Mutating a minibinder against a Halomonadaceae cell wall-associated hydrolase

The target is a cell wall-associated hydrolase from Halomonadaceae, or possibly one domain of it.

Target sequence: MNEISGRERKAMAALGRWIVMMSMLLLMAGCATTASRAPLKVTDGPVDGRRQKVIATAQRSVGVPYKLGGTSINDGVDCSGLALLAYRQAGVALPRSSNQQYHFLPKARVAQPGDLLFFGSKGQAWHVGLYVGNNTMIHAPGKGRKVQKTSLDVAYWKSHYLGAGRLAP

Starting minibinder: MSDEELETFVRTFLKESELSDEELYKVMKALVRQFAKTPARREVFRRVFKDLNYPEYADLLKQ

The two are predicted to dock like this:
Amino acid sequence: MNEISGRERKAMAALGRWIVMMSMLLLMAGCATTASRAPLKVTDGPVDGRRQKVIATAQRSVGVPYKLGGTSINDGVDCSGLALLAYRQAGVALPRSSNQQYHFLPKARVAQPGDLLFFGSKGQAWHVGLYVGNNTMIHAPGKGRKVQKTSLDVAYWKSHYLGAGRLAP
Amino acid sequence: MSDEELETFVRTFLKESELSDEELYKVMKALVRQFAKTPARREVFRRVFKDLNYPEYADLLKQ
């Protein structure tokens, strides 16, 4: 009677550990032990026409290459350039940098779809994303990458959250 | 799997994956937990995440 080879047993054991790790990871995803400095709170309610235009612009931007200083879907965007481009569709002229945008907008304790989410340290924002509902933001994550959807459950973003800026008239 | 083979796998996977960004993060979190158990293996992941500009993935290496 042939035994399973040592390599096959190692492979099956490794696969088993992988399956167990994936299961544990899924179970612990909602129980992550991240240190939250500021609560990231969102709500999903009805979206008016202004917010719909902003969200639609962000959604159309998914896949656009990151470009430092960029504000064009055709040429590329950086994080604050995406926000600026999207808010223009609601008739709001944002300042150019994410930190200026953070201090420019009215604060929102609970973000609604169309609001901006700011990330940074010590009250200085170095990144901005657009909340699109379903615990998801659209943002330009950085050089060499593209505009993407990102879950707000990602520990890195939660731990750097500063606050939300409200899309206001 | 050698450290070099691991590096090539992770780098290629991040560059060419068709997974959603959420799925990619979850897979990368699991790969880190499974394969980044020694300082040398953690450094393989850290190097790839830095080179490809994934600071949110590098945070997975903080335990």
């Amino acid at each position: 009677m042939n035994e399973i080879s040592g390599r096959e047993r190692k492979a099956m054991a490794a696969l088993g550990r992988w399956i167990v790790m994936m299961s544990m990871l899924l179970l612990m995803a909602g129980c992550a032990t991240t240190a939250s400095r500021a609560p990231l709170k969102v709500t999903d309610g009805p979206v008016d026409g202004r917010r719909q235009k902003v969200i639609a612009t962000a959604q159309r931007s998914v896949g656009v290459p990151y470009k430092l200083g960029g504000t064009s879907i055709n040429d590329g965007v950086d994080c604050s350039g995406l926000a600026l481009l999207a808010y223009r569709q609601a008739g709001v002229a944002l300042p150019r940098s994410s930190n200026q945008q953070y201090h420019f907008l009215p604060k929102a304790r609970v973000a609604q779809p169309g609001d901006l989410l700011f990330f940074g340290s010590k009250g200085q924002a170095w990144h901005v994303g657009l909340y699109v509902g379903n615990n998801t933001m659209i943002h330009a994550p950085g050089k060499g990458r593209k505009v993407q959807k990102t879950s707000l459950d990602v520990a890195y973003w939660k731990s750097h959250y500063l606050g939300a800026g409200r899309l206001a008239p | 799997m050698s450290d070099e083979e691991l590096e090539t796998f992770v780098r290629t996977f991040l560059k060419e994956s068709e997974l959603s960004d959420e799925e990619l993060y979850k897979v990368m979190k699991a790969l880190v937990r499974q394969f980044a158990k020694t300082p040398a293996r953690r450094e393989v992941f850290r190097r790839v995440f830095k080179d490809l500009n994934y600071p949110e993935y590098a945070d997975l290496l903080k335990q």

All structures and effects described here were computed, not measured.

Mutant 1. D21L/Y54W changed the binder's Asp21, which lay in helix 2 against target Gln148, and its loop residue Tyr54, which rested on target Arg145. Predicted affinity was lower than for the starting design, which remained the running best. The mutant could not be placed reliably on the target, so there were no contacts to show which mutation was responsible.

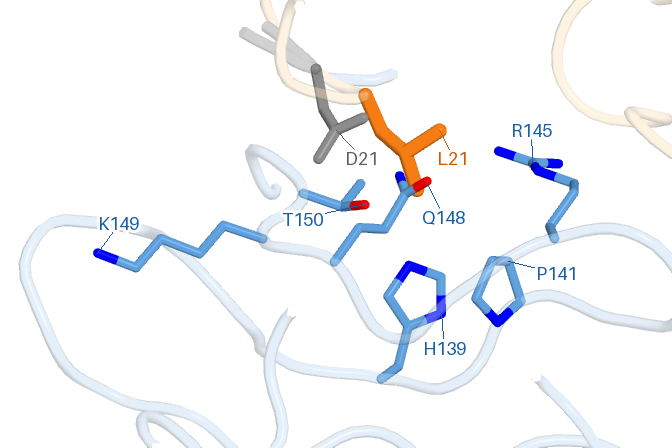
D21L overlaid on the earlier pose near target Gln148 and Thr150, with the old side chain in gray, the new one in orange and target residues in blue. Each close-up shows one of several predicted models, with close polar atoms joined by dashes; a bond that most other predictions lack is treated as absent in the text.

Mutant 2. D59W replaced an aspartate in binder helix 4 that touched only target Tyr156. Predicted binding was much stronger, and this became the running best. The binder shifted, and Trp59 lay against Ala155, Tyr156, Ser159 and His160 on a target helix. A broad indole probably suited this partly aromatic surface because it could cover far more of it than a short carboxylate.

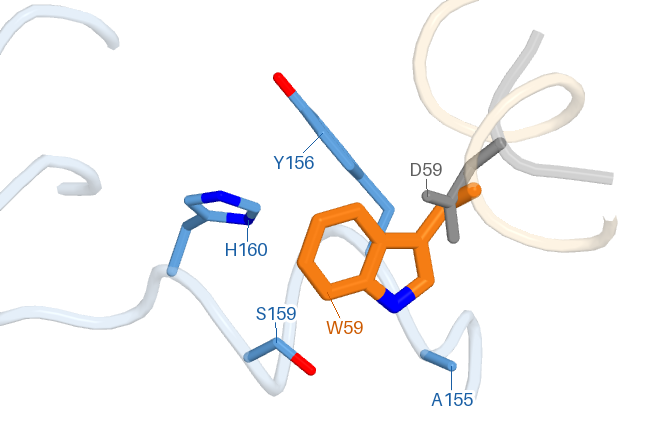
D59W with target Ala155, Tyr156, Ser159 and His160.

Mutant 3. D21F/E22D altered neighbours in binder helix 2, where Asp21 met target Gln148 and Glu22 had no consistent partner. The pair was expected to enhance affinity, and both mutations were carried forward. The pose moved again. Phe21 spanned Gln148 and Thr150 on a target strand, while Asp22 sat against target Ser151 and hydrogen-bonded to its backbone. Elsewhere, binder Tyr25 gained a hydrogen bond to the target's Ala155 backbone, and binder Glu56 gained both packing and a hydrogen bond with target Trp157. The benefit may therefore have come from better seating of the whole binder, though this mutant could not divide the credit between the two mutations.

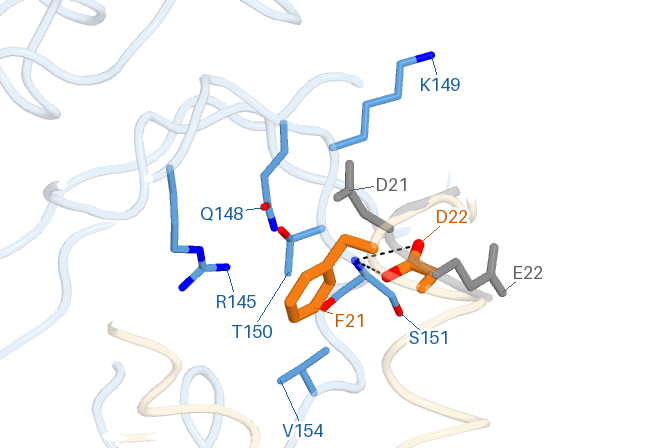
D21F/E22D beside target Gln148, Thr150 and Ser151.

Mutant 4. F21D/W59D restored the binder's original aspartates in place of Phe21, on target Gln148 and Thr150, and Trp59, on the target helix around Tyr156. The result was a far poorer predicted binder than the running best. Asp21 reached only Gln148, and Asp59 only Tyr156, albeit with a hydrogen bond to its backbone. Binder Asp22 lost its packing on target Ser151, and the hydrogen bonds to target Ala155 and Trp157 disappeared. One new polar contact apparently could not make up for two aromatic rings.

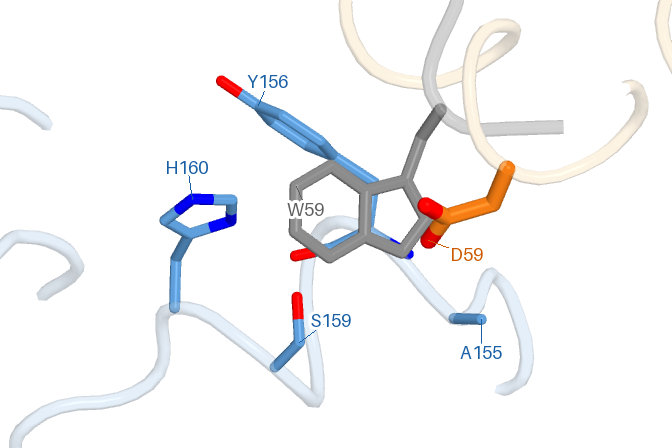
W59D with target Ala155, Tyr156, Ser159 and His160.

Mutant 5. E18R/W59D reversed the charge of the binder's Glu18, a loop residue with no regular target contact, and removed the Trp59 ring from the target helix. This was expected to reduce affinity sharply. No dependable pose emerged. Given mutant 2, losing the tryptophan was the likelier cause, although Arg18 was not tested alone.

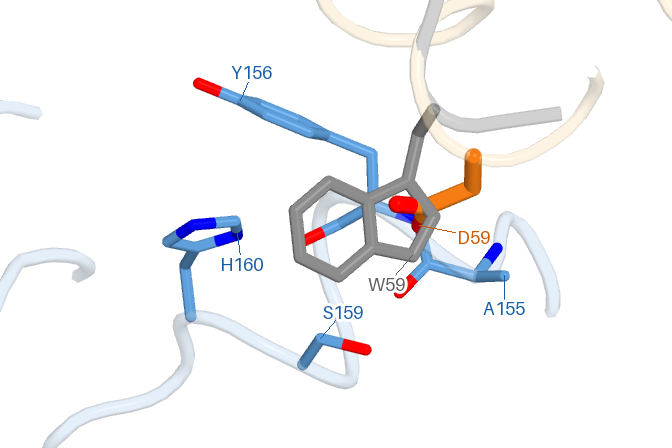
W59D superimposed on the earlier pose, near target Tyr156, Ser159 and His160.

Mutant 6. D22Y/Y54W enlarged the binder's Asp22, which bonded to the backbone of target Ser151, and Tyr54, which lay on target Arg145. Predicted affinity fell far below that of the running best. Tyr22 touched target Ser151, Asp153 and Val154 but made no backbone hydrogen bond, while Trp54 still rested on Arg145. The wider contact may have been a poor trade for that bond, but the bulkier ring at 54 could also have contributed.

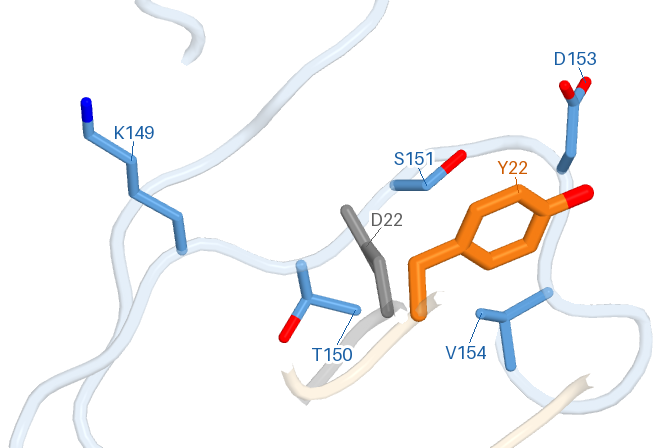
D22Y with target Ser151, Asp153 and Val154.

Mutant 7. F21V/Y25F shrank the binder's Phe21, on target Gln148 and Thr150, and took the hydroxyl from Tyr25, which touched target Val154 and bonded to the Ala155 backbone. Predicted binding was much weaker. Val21 met Gln148 and Lys149 but missed Thr150, and Phe25 kept Val154 without the hydrogen bond. Binder Asp22 came away from target Ser151, and binder Glu56 lost its bond to target Trp157. Nonpolar character alone seemed insufficient along helix 2, where reach and a hydrogen-bond donor may both have mattered.

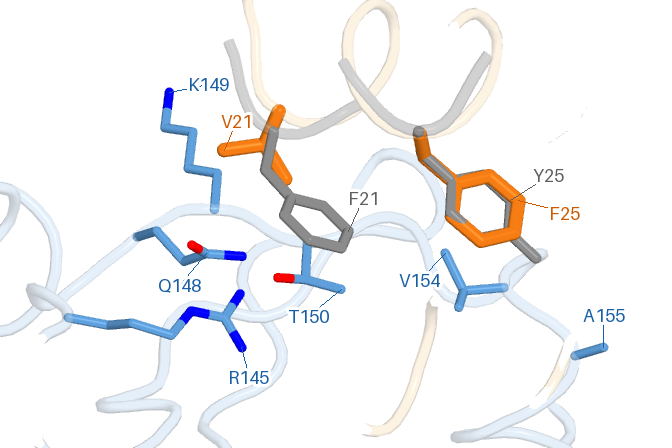
F21V/Y25F near target Gln148, Lys149, Thr150, Val154 and Ala155.

Mutant 8. T38S removed a methyl group from a binder loop residue that made no stable contact with the target. The mutation was expected to hurt considerably. Ser38 had no lasting target partner either, so the contacts did not explain the loss.

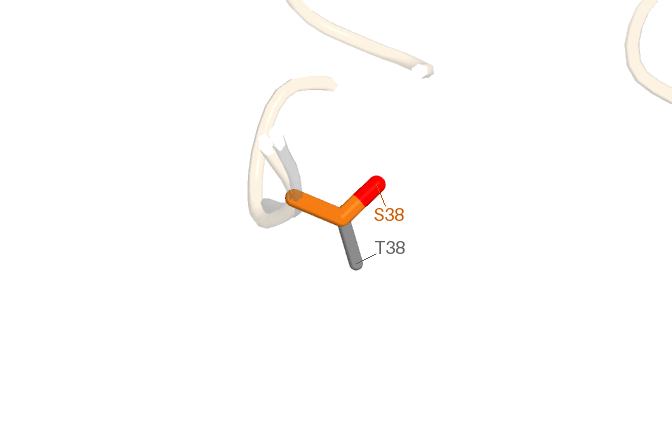
T38S, with the old binder laid onto the new pose and no target residue close enough to draw.

Mutant 9. D22Q/N53H changed two of the binder's hydrogen-bonding residues. Asp22 engaged the target's Ser151 backbone, while loop residue Asn53 bonded to the target's Lys143 backbone and, through its own main chain, to Arg145. Predicted affinity was much lower. Gln22 and His53 kept all these bonds, and His53 even added packing against Lys143, but binder Tyr25 lost its bond to target Ala155. The larger side chains may have satisfied their own partners at the cost of nudging helix 2 out of position.

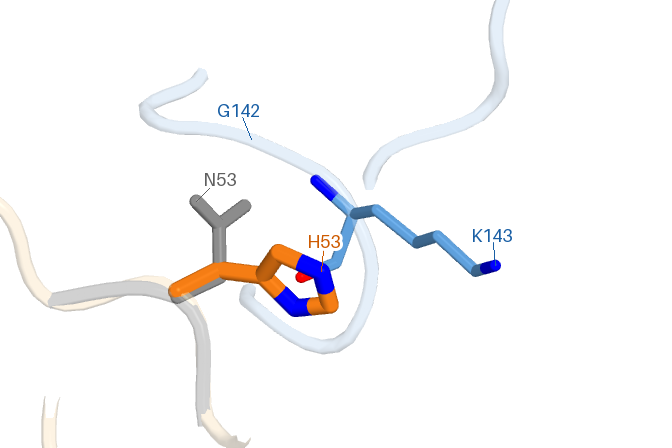
N53H beside target Gly142 and Lys143.

Mutant 10. Y25F/Y54P replaced the binder's Tyr25, on target Val154 and Ala155, and Tyr54, on target Arg145. This mutant was a much poorer predicted binder, and its position on the target was uncertain. Phenylalanine lacks the hydroxyl needed to bond to Ala155, and proline both removes an aromatic face and constrains the loop. Either could have been responsible.

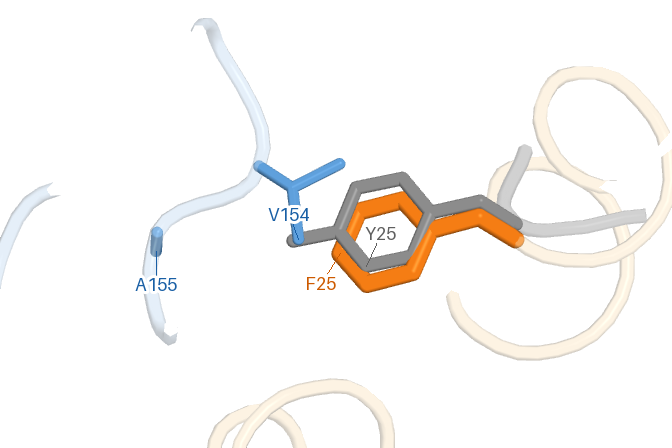
Y25F overlaid on the earlier pose, with target Val154 and Ala155.

Mutant 11. A36G/Y57F trimmed the binder's Ala36, in a loop, and Tyr57, in helix 4, neither of which touched the target consistently. The pair was expected to help, and it joined the earlier gains in a new running best. Gly36 and Phe57 made no regular target contacts either. An effect on the binder's own fold was possible, but the interface offered no explanation and neither mutation was tested separately.

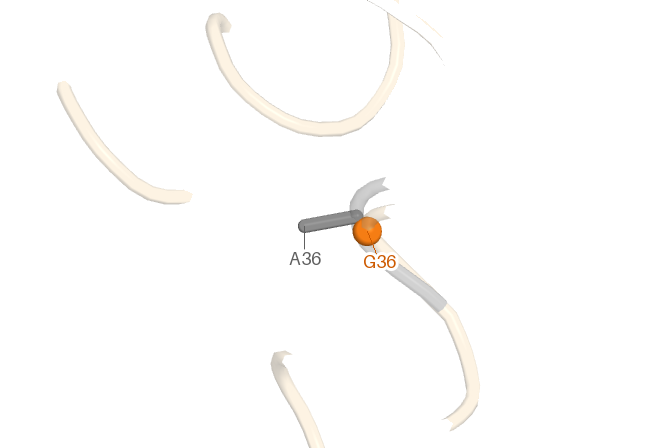
A36G, with no target residue near enough to be shown.

Mutant 12. L52I/P55M altered the binder's Leu52, in helix 3 and only grazing target Arg145, and Pro55, in helix 4 against target Tyr156. Predicted binding weakened greatly. Ile52 and Met55 kept the same partners, yet the bond from binder Tyr25 to target Ala155 was lost. Branching at 52 or the loss of a rigid proline may have changed how the helices were presented.

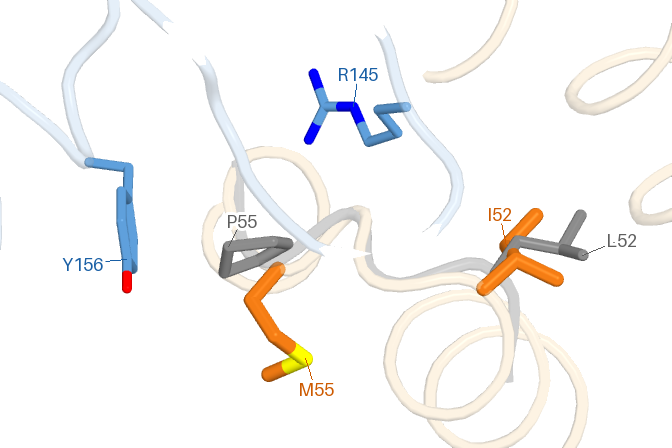
L52I/P55M with target Arg145 and Tyr156.

Mutant 13. Y25D/Y54N put short polar side chains in place of the binder's Tyr25, which contacted target Val154 and Ala155, and Tyr54, which covered target Arg145. A large drop in affinity was predicted. No trustworthy binding mode was found, plausibly because neither replacement offered a ring to pack with, and aspartate could not stand in for the tyrosine as a hydrogen-bond donor.

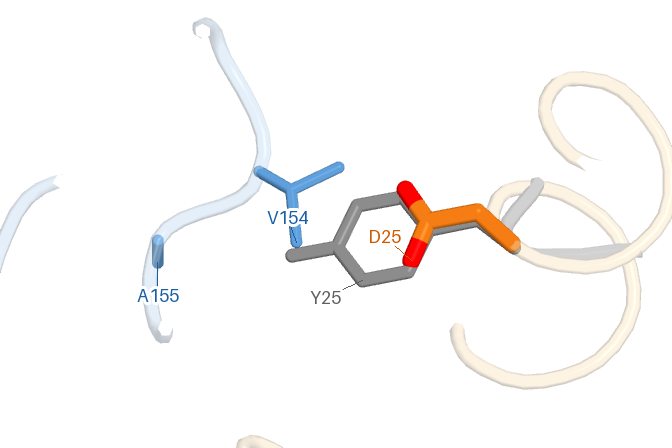
Y25D superimposed on the earlier pose near target Val154 and Ala155.

Mutant 14. F21M/E56A exchanged the binder's Phe21, on target Gln148 and Thr150, and truncated Glu56 in helix 4. That glutamate formed a salt bridge with target Arg145, bonded to Trp157, and lay against Val154, Tyr156 and Trp157. The mutations were expected to reduce affinity greatly, and the complex could not be modelled with confidence. Alanine can supply neither the charge nor the hydrogen bond, making it the natural suspect, though the flexible Met21 may have shared the blame.

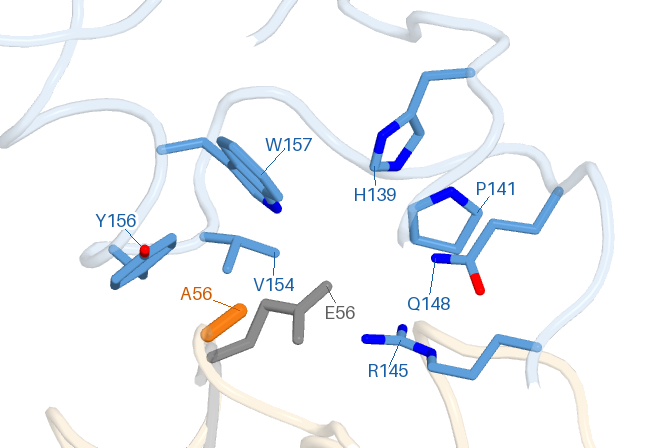
E56A overlaid on the earlier pose, with target Arg145, Val154, Tyr156 and Trp157.

Mutant 15. F21D alone removed the binder ring that bridged target Gln148 and Thr150. Predicted affinity was far lower. Asp21 retained only Gln148, binder Asp22 lost both its contacts with target Ser151, and binder Tyr25 lost its bond to target Ala155. This isolated the value of Phe21 and suggested that its packing held helix 2 where the neighbouring residues could reach the target backbone.

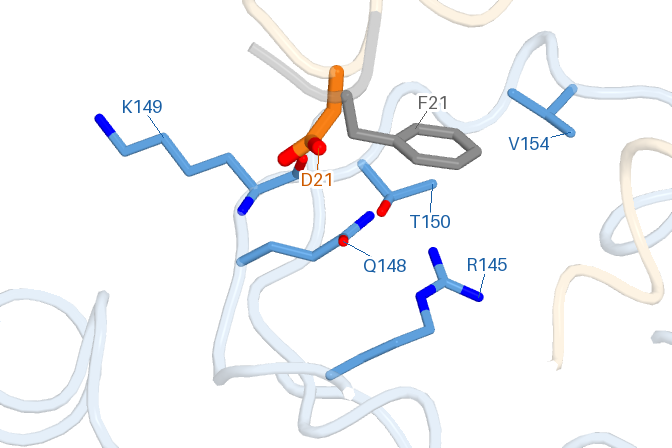
F21D beside target Gln148, Lys149 and Thr150.

Mutant 16. D22R/Y25R put arginines at the binder's Asp22 and Tyr25, which bonded to the backbone of target Ser151 and Ala155, respectively. Much weaker binding was predicted, with no reliable pose. Two long, positive side chains were probably hard to accommodate beside a target strand that already carried Lys149.

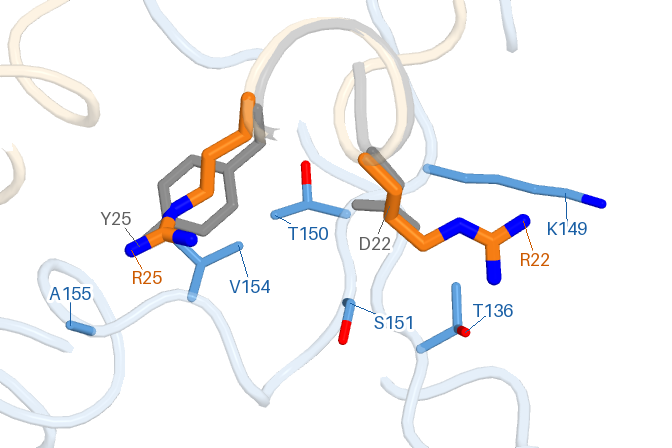
D22R/Y25R laid onto the earlier pose near target Lys149, Ser151, Val154 and Ala155.

Mutant 17. Y54K replaced the binder loop's tyrosine, which packed against target Arg145. It was expected to hurt, so the running best was kept. Lys54 brought a positive charge close to the arginine, and repulsion, together with the loss of the ring, probably accounted for the decline.

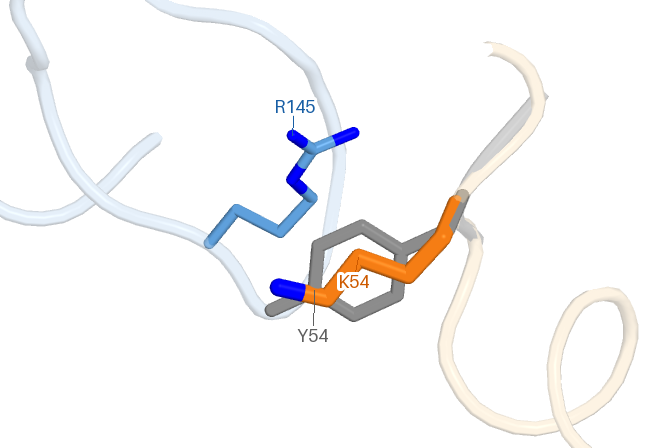
Y54K with target Arg145.

Mutant 18. Y25M/E56D changed the binder's Tyr25, on target Val154 and Ala155, and shortened Glu56, which linked target Arg145 and Trp157. This was a far poorer predicted binder, with no convincing placement on the target. Aspartate kept the charge but may have been too short to reach both partners, while methionine lacked tyrosine's ring and hydroxyl. Their effects could not be separated.

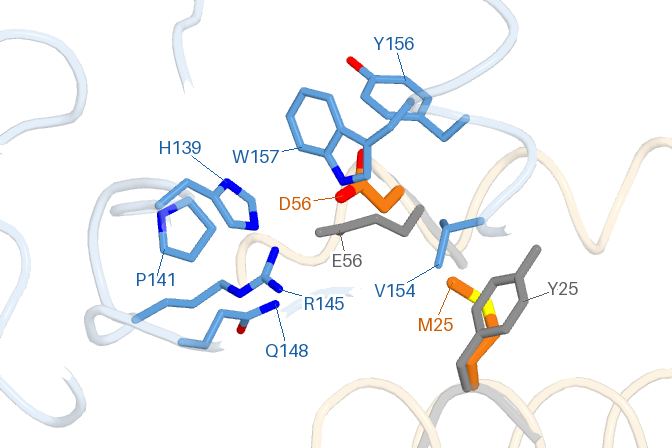
Y25M/E56D overlaid on the earlier pose, with target Arg145, Val154, Tyr156 and Trp157.

The best design overall was mutant 11, carrying D21F/E22D/A36G/Y57F/D59W. Its interface was modelled with confidence, and its predicted binding was much stronger than that of the starting design.

Final sequence: MSDEELETFVRTFLKESELSFDELYKVMKALVRQFGKTPARREVFRRVFKDLNYPEFAWLLKQ

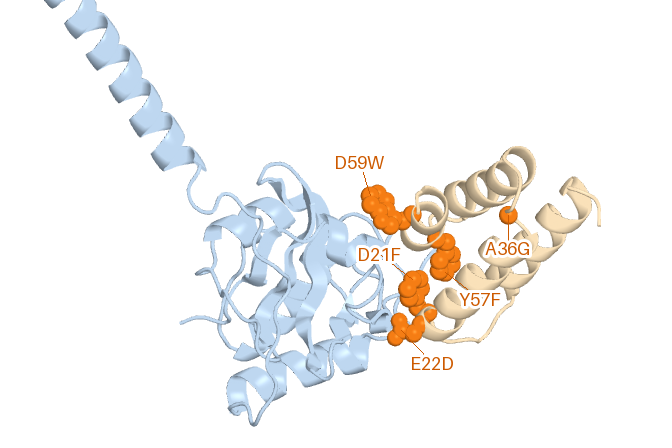
The final complex, with the target in pale blue, the binder in pale orange and side chains that differ from the start as orange spheres.

For this target, the predictions favor two aromatic anchors on the binder: tryptophan at 59, covering the target helix from Ala155 to His160, and phenylalanine at 21, across target Gln148 and Thr150. Single mutations supported both. The predictions also favor a short aspartate at 22 and a tyrosine at 25 to bond to the target backbone at Ser151 and Ala155, and a full-length glutamate at 56 to engage target Arg145 and Trp157. Binder Asn53, Tyr54 and Pro55 completed the interface against target Lys143, Arg145 and Tyr156. Most of these supporting residues were changed only in pairs, so their individual importance is less certain. Away from the interface, the predictions favor keeping binder Thr38 and the Gly36/Phe57 pair, for reasons the contacts did not reveal. They argue against aspartate at either anchor, positive charge beside target Arg145, and changes that cost binder Tyr25 its hydrogen bond to target Ala155.